Q: Which surface of the target does this binder cover? The target is a Shewanella protein containing a type II secretion system GspB C-terminal domain, and the binder is an 89-residue minibinder.

Target: MPAKEQGGQGLILSSLLSGPQGRRAVINNQIYRQGDRIQGVVLSRIDQDSVLLADGRRLYLFQAITERKEKH

Starting binder: SEDEEYLKANYNEGGEKYEYGLRMPAEFLDEEYLEKNFSAEELKVHLKALDEFEDEVKSSDIDPEDKKDFIKRIREFKKKIKEVLKRKQ

Co-folded model of the target and the binder:
Amino acid sequence: MPAKEQGGQGLILSSLLSGPQGRRAVINNQIYRQGDRIQGVVLSRIDQDSVLLADGRRLYLFQAITERKEKH
Amino acid sequence: SEDEEYLKANYNEGGEKYEYGLRMPAEFLDEEYLEKNFSAEELKVHLKALDEFEDEVKSSDIDPEDKKDFIKRIREFKKKIKEVLKRKQ
């Protein structure tokens, strides 16, 4: 994943870990849980396949080699 | 059509199913990709996340067969990251 091509302003979701104690996400190379802040914005919810931020943005796992994940 | 690697485990608690899982890009199993596109510091963050997740899974009451597969997969990702870290340090 060419995270460097996103510039310094983009948020790159690189891992979603859903376990019995809750969910975690790695975004821009830092580990976050629900309620944490990233760039001043609260992570409202970590879903099974995405992260919802309080400002309305939704982050999906990055696609490095195949550019597009949606096919069907 | 799926480009990420993940493992899901389901179990009942109070009559509900819960989905647990690890979702990471398949590229995390490609040592050359990791070496070229991630710094040592970035890899250490991902390794820390996987370490913590593995411990959580190990201490859980997830079905033993699913837990075994879950831990095996987590360790595969950790192994690749560790190999690349050795080369960067």

A: It covers the target's strands around Ser14 to Ser18 and Arg24 to Ile31, with neighboring loops. A short binder strand pairs with the first stretch, the binder's third helix lies across both, and a binder loop reaches target Leu61, Phe62 and Ala64. All structures and binding outcomes here come from computation, and none is measured.

Q: What does the binder mutation E42M do?

A: Predicted affinity is lower. Binder Glu42, on the third helix, hydrogen-bonds to target Asn29. Methionine still touches that residue but gives up the bond, which may explain the loss in this setting. The starting design stays.

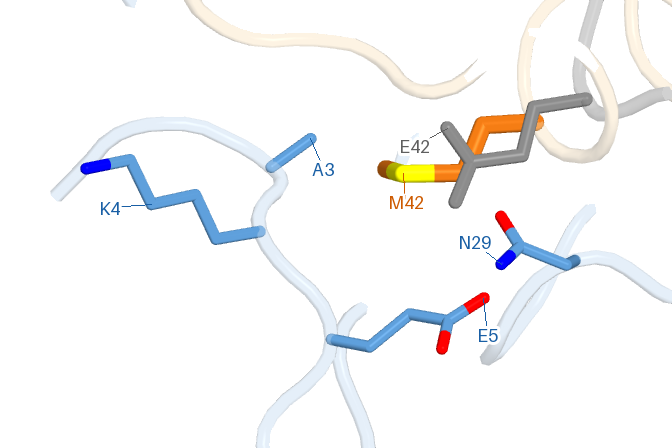
E42M near target Asn29, with the old side chain in gray, the new one in orange and target residues in blue. Dashes in these pictures mark polar contacts in a single prediction; some don't hold up in repeat predictions, and the text doesn't count them.

Q: And H46Q, on the same helix?

A: It is computed to be unfavorable and is dropped. Binder His46 hydrogen-bonds to target Ser14 and rests against Ser14 and Val26. Glutamine adds a bond to target Ser15 but loses the packing against Ser14, and binder Tyr33 leaves target Ala64. An extra hydrogen bond need not improve an interface.

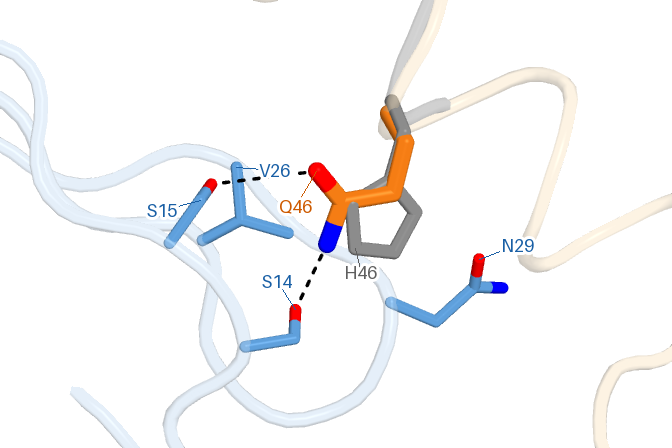
H46Q with target Ser14, Ser15, Val26 and Asn29.

Q: How does E2N+H46Q+F53L compare with the start?

A: It is a predicted gain and becomes the best design so far. Binder Gln46 again bonds to both target serines. Where binder Phe53 covers target Leu17, Ser18 and Gly19, the smaller leucine meets only Leu17, which binder Leu50 now reaches too. Position 2, in the first helix, only grazes the target. Since H46Q alone is unfavorable, one or both companions presumably matter, but their shares cannot be separated.

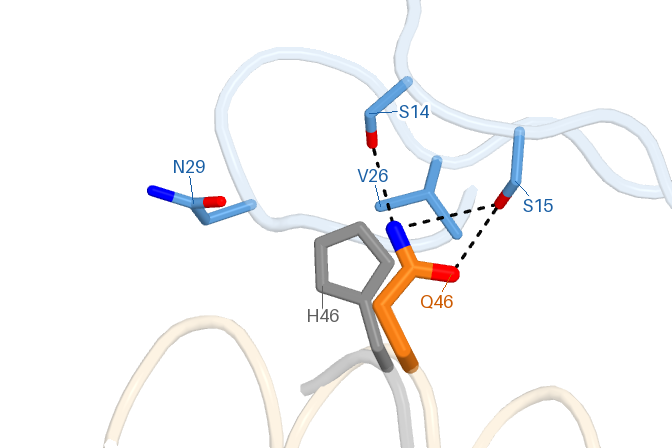
H46Q, as part of E2N+H46Q+F53L, with target Ser14, Ser15 and Val26.

Q: What happens when F28M is added?

A: Predicted affinity is higher, and the mutation is carried forward. In the design it is made from, binder loop residue Phe28 has no consistent partner on the target. Methionine settles against target Ser14 and Phe62, perhaps because a flexible chain fits where a rigid ring does not.

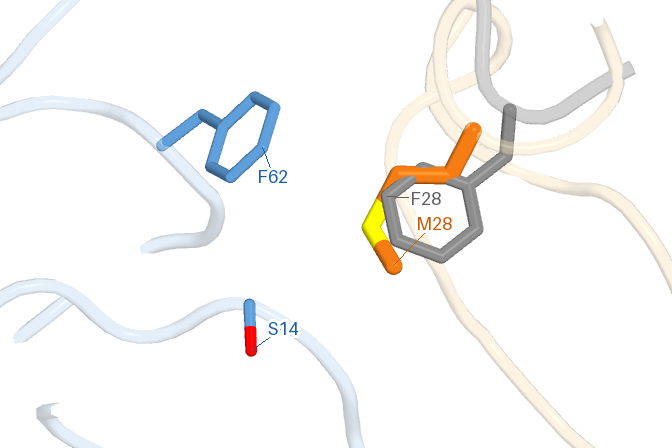
F28M with target Ser14 and Phe62.

Q: What about G21E+E42M?

A: The pair is predicted to be harmless but no help, so neither is kept. On the binder strand, Glu21 retains glycine's backbone bond to target Ser18 and adds a hydrogen bond to target Gln48. Binder Met42 trades target Asn29 for Pro2 and Asn28. Other contacts come and go, with binder Tyr20 leaving target Ser18, so the changes may cancel.

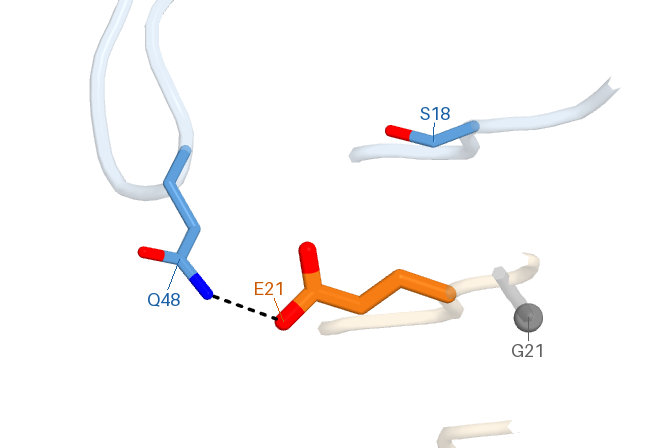
G21E with target Ser18 and Gln48.

Q: How does E56K fare?

A: It is a large predicted loss. Binder Glu56, on the third helix, forms salt bridges with target Arg24 and Arg33 and hydrogen-bonds to the backbone of target Gln21. With lysine, the binder cannot be placed reliably. Repulsion from the two arginines is the likely cause, and glutamate stays.

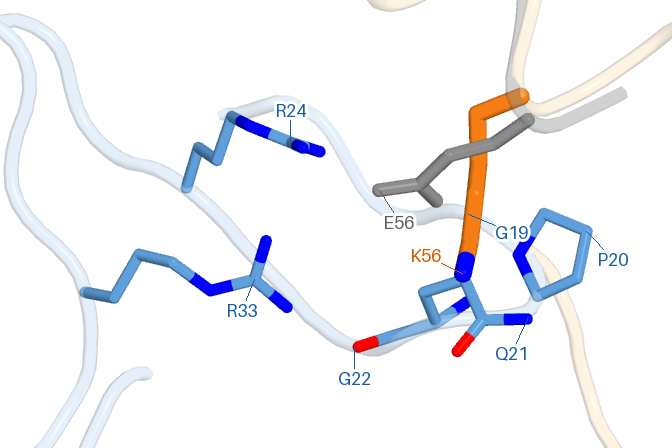
E56K laid onto the earlier design's pose, near target Gln21, Arg24 and Arg33.

Q: And the step Y6H+E42M?

A: It is predicted to be harmful and is set aside. Binder position 6, in the first helix, makes no lasting target contact either way, and position 42 touches target Asn29 before and after. Binder Gln46 loses its bond to target Ser14 and its contact with Val26, but the mutated residues' own contacts do not explain the result.

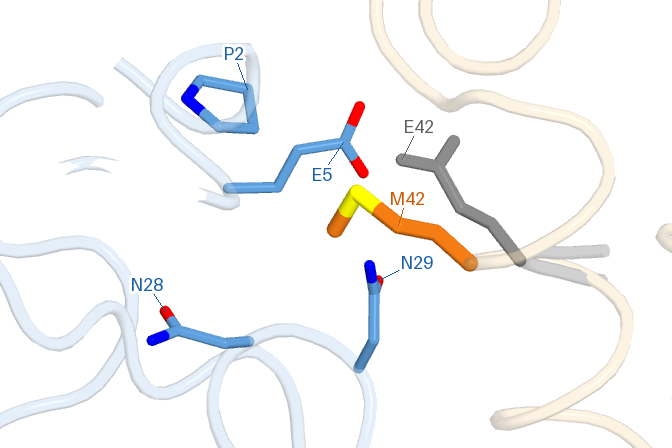
E42M, as part of Y6H+E42M, with target Asn28 and Asn29.

Q: What comes of R23K+E52F?

A: Predicted affinity is much lower, so both are discarded. On the binder strand, Lys23 keeps the backbone pairing with target Leu16 but loses arginine's hydrogen bond to the backbone of target Gln48. On the third helix, Phe52 lies against target Arg24 and Ile31, replacing glutamate's salt bridge to Arg24. Either lost polar contact could contribute.

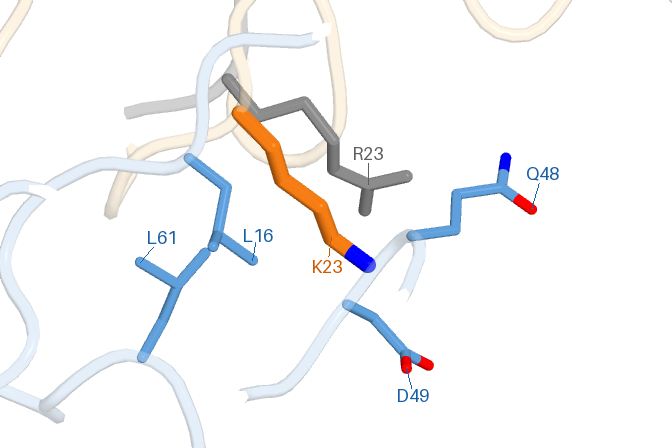
R23K with target Leu16, Gln48, Asp49 and Leu61.

Q: What about E42M+V45A?

A: This step is computed to be favorable, and both mutations join the best design so far. On the third helix, Val45 touches target Asn29, Gln30 and Ile31, whereas alanine touches only Asn29. Binder Met42 spans target Asn28 and Asn29, while binder Glu27 gains target Phe62 and binder Phe38 gains target Ser14. The smaller residue may let the helix settle differently and accommodate methionine, though V45A is never seen alone.

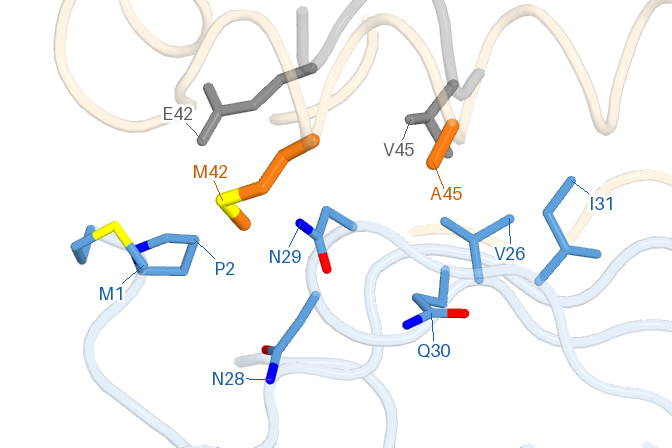
E42M+V45A with target Asn28, Asn29, Gln30 and Ile31.

Q: What does L53Y do from there?

A: It brings a predicted loss, so leucine remains. Binder Leu53 by now only brushes the target. Tyrosine presses on target Leu17 and Ser18 and bonds to the Ser18 backbone, but two salt bridges vanish: binder Glu52 to target Arg24, and binder Glu56 to target Arg33. The larger ring seems to gain contacts at its neighbors' expense.

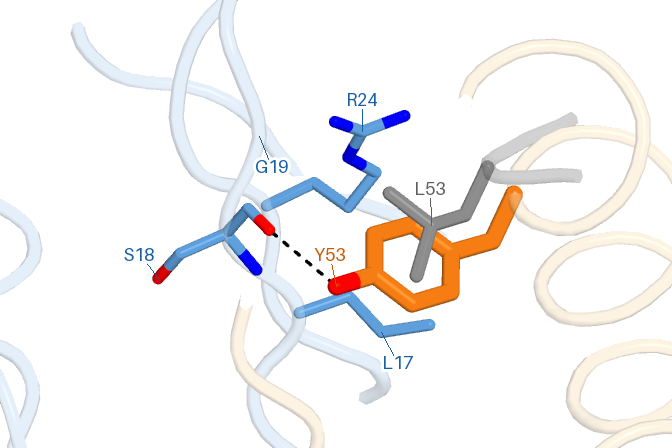
L53Y with target Leu17, Ser18, Gly19 and Arg24.

Q: How does M24Y+E52S+F70T turn out?

A: It is computed to be strongly unfavorable, and none of it is kept. Binder loop residue Met24 rests on target Ser15, a contact tyrosine fails to hold. Binder Ser52 offers target Arg24 a hydrogen bond in place of a salt bridge. Position 70, in the fourth helix, loses a marginal contact with target Ser18. The missing charge is a plausible cause, but any of the three could matter.

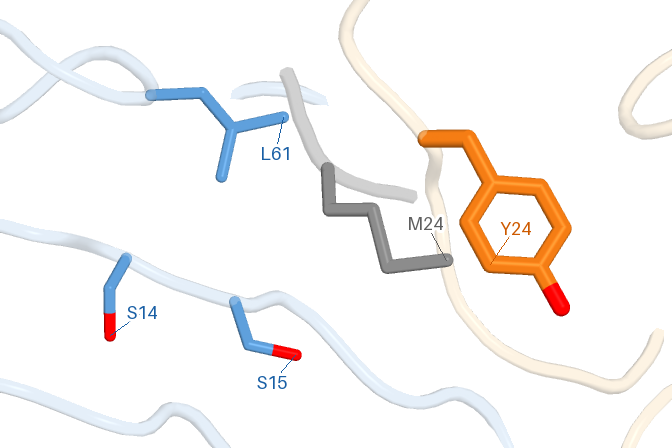
M24Y with target Ser14, Ser15 and Leu61.

Q: And E27D+K48G+E52R?

A: Predicted affinity is far lower, and the set is dropped. Beforehand, binder Glu27 touches target Phe62 and Ala64, binder Lys48 lies on target Ile31, and binder Glu52 pairs with target Arg24. Afterward there is no dependable arrangement of the complex to inspect. Arginine facing arginine should repel, and glycine may loosen the helix, but neither effect is isolated.

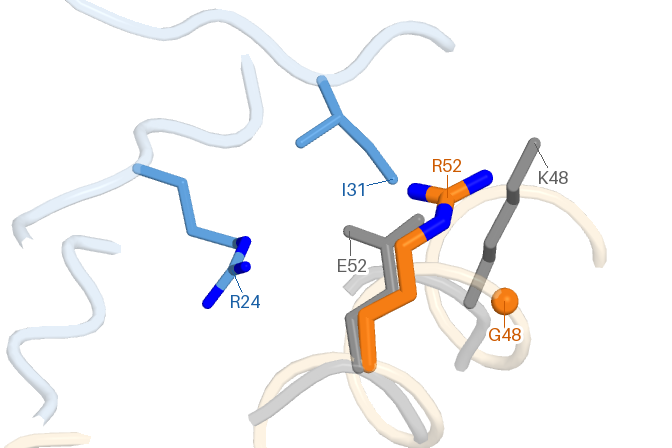
K48G+E52R laid onto the earlier design's pose, near target Arg24 and Ile31.

Q: What is the outcome of R23V+P25M+F38V?

A: A large predicted loss, leaving the best design so far unchanged. Binder Val23 preserves the backbone bond to target Leu16 but touches target Asp49 instead of Gln48. In the binder's loops, Met25 keeps only target Phe62 of proline's partners, losing Leu61, and Val38 gives up phenylalanine's contacts with target Ser14 and Phe62. Binder Glu27 and Met28 also lose contacts, suggesting that this whole patch loosens.

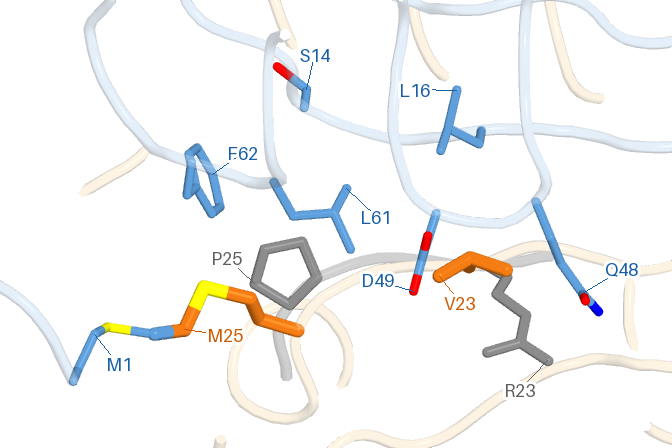
R23V+P25M with target Leu16, Gln48, Asp49, Leu61 and Phe62.

Q: What does A49L do?

A: It is predicted to be very harmful, and alanine is retained. Binder Ala49 sits on the third helix against target Ile31. With leucine, no trustworthy binding position emerges. The helix probably lies too close to the target here to admit a larger side chain.

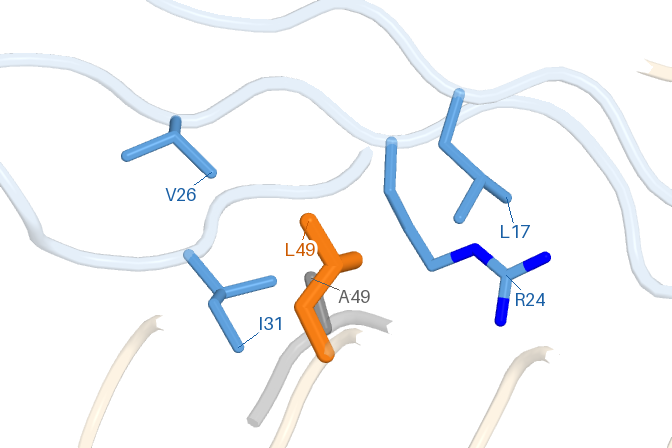
A49L with target Leu17, Arg24, Val26 and Ile31.

Q: How about E56D+I71V?

A: Predicted affinity is lower, so neither is adopted. Binder Asp56 keeps the salt bridge to target Arg24 but loses the one to Arg33, along with the bond to the Gln21 backbone. Its shorter reach is a likely reason. Binder position 71, in the fourth helix, has no stable target contact either way, although an effect within the binder is possible.

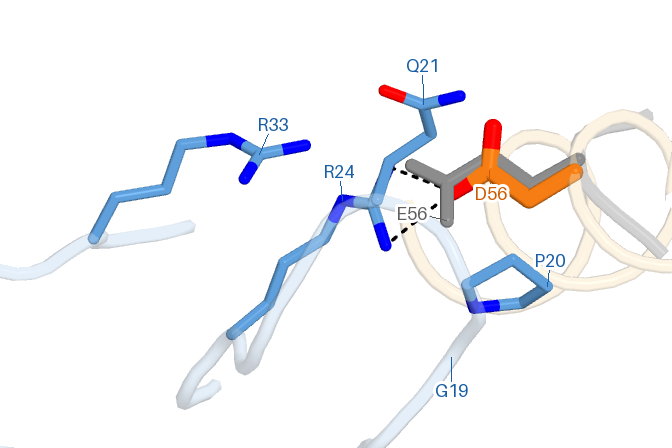
E56D with target Gln21, Arg24 and Arg33.

Q: And E52L?

A: It is computed to be highly unfavorable and is not kept. Binder Leu52 touches target Ile31, the salt bridge to target Arg24 is gone, and the binder shifts, losing contacts with target Asn28, Phe62 and Ala64. As a lone mutation, it gives the clearest sign that this position needs its negative charge, consistent with the steps containing phenylalanine, serine or arginine there.

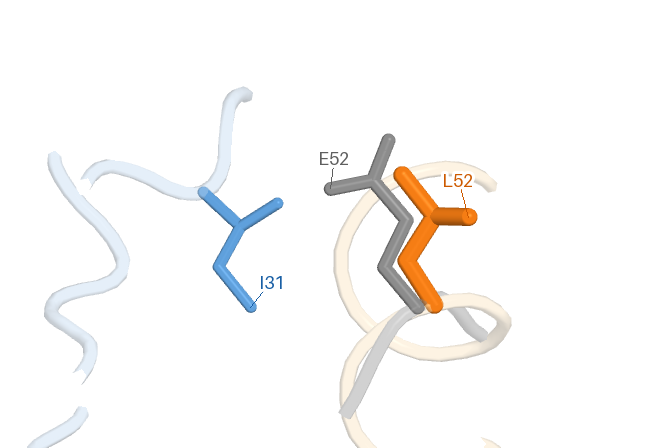
E52L near target Ile31, with the old binder laid onto the new pose.

Q: Which design is best overall?

A: The one carrying E2N+F28M+E42M+V45A+H46Q+F53L. Its predicted affinity is much higher than the start's, and its interface is modelled with confidence.

Final binder: SNDEEYLKANYNEGGEKYEYGLRMPAEMLDEEYLEKNFSAEMLKAQLKALDELEDEVKSSDIDPEDKKDFIKRIREFKKKIKEVLKRKQ

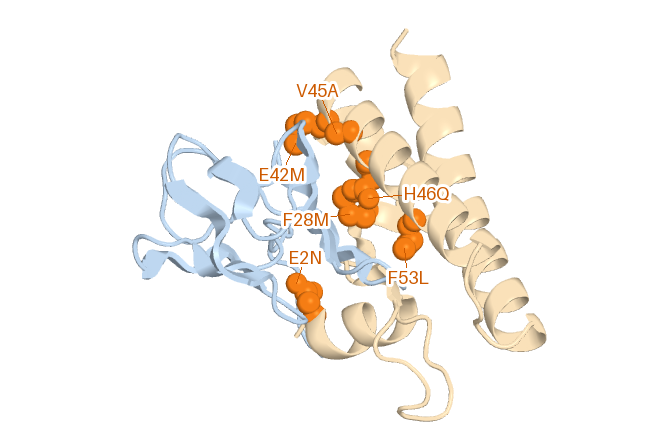
The final complex, with the target in pale blue, the binder in pale orange and side chains that differ from the start as orange spheres.

Q: So what does this target want from a binder?

A: The predictions favor glutamates at binder positions 52 and 56, both facing target Arg24 and the latter also reaching Arg33. Beside them, binder positions 21 and 23 pair through their backbones with target Ser18 and Leu16. Around target Phe62, the favored design places the binder's nonpolar Pro25, Met28, Tyr33 and Phe38, with methionine preferred to phenylalanine at 28.

Along the third helix, the predictions favor a small alanine at 49, against target Ile31. Binder Met42 with Ala45, and Gln46 with Leu53 and Asn2, are supported only as combinations. They disfavor removing or reversing the charge at 52, reversing it at 56, and probably shortening that side chain too. They also disfavor leucine at 49, tyrosine at 53, and combinations that thin the packing around target Phe62.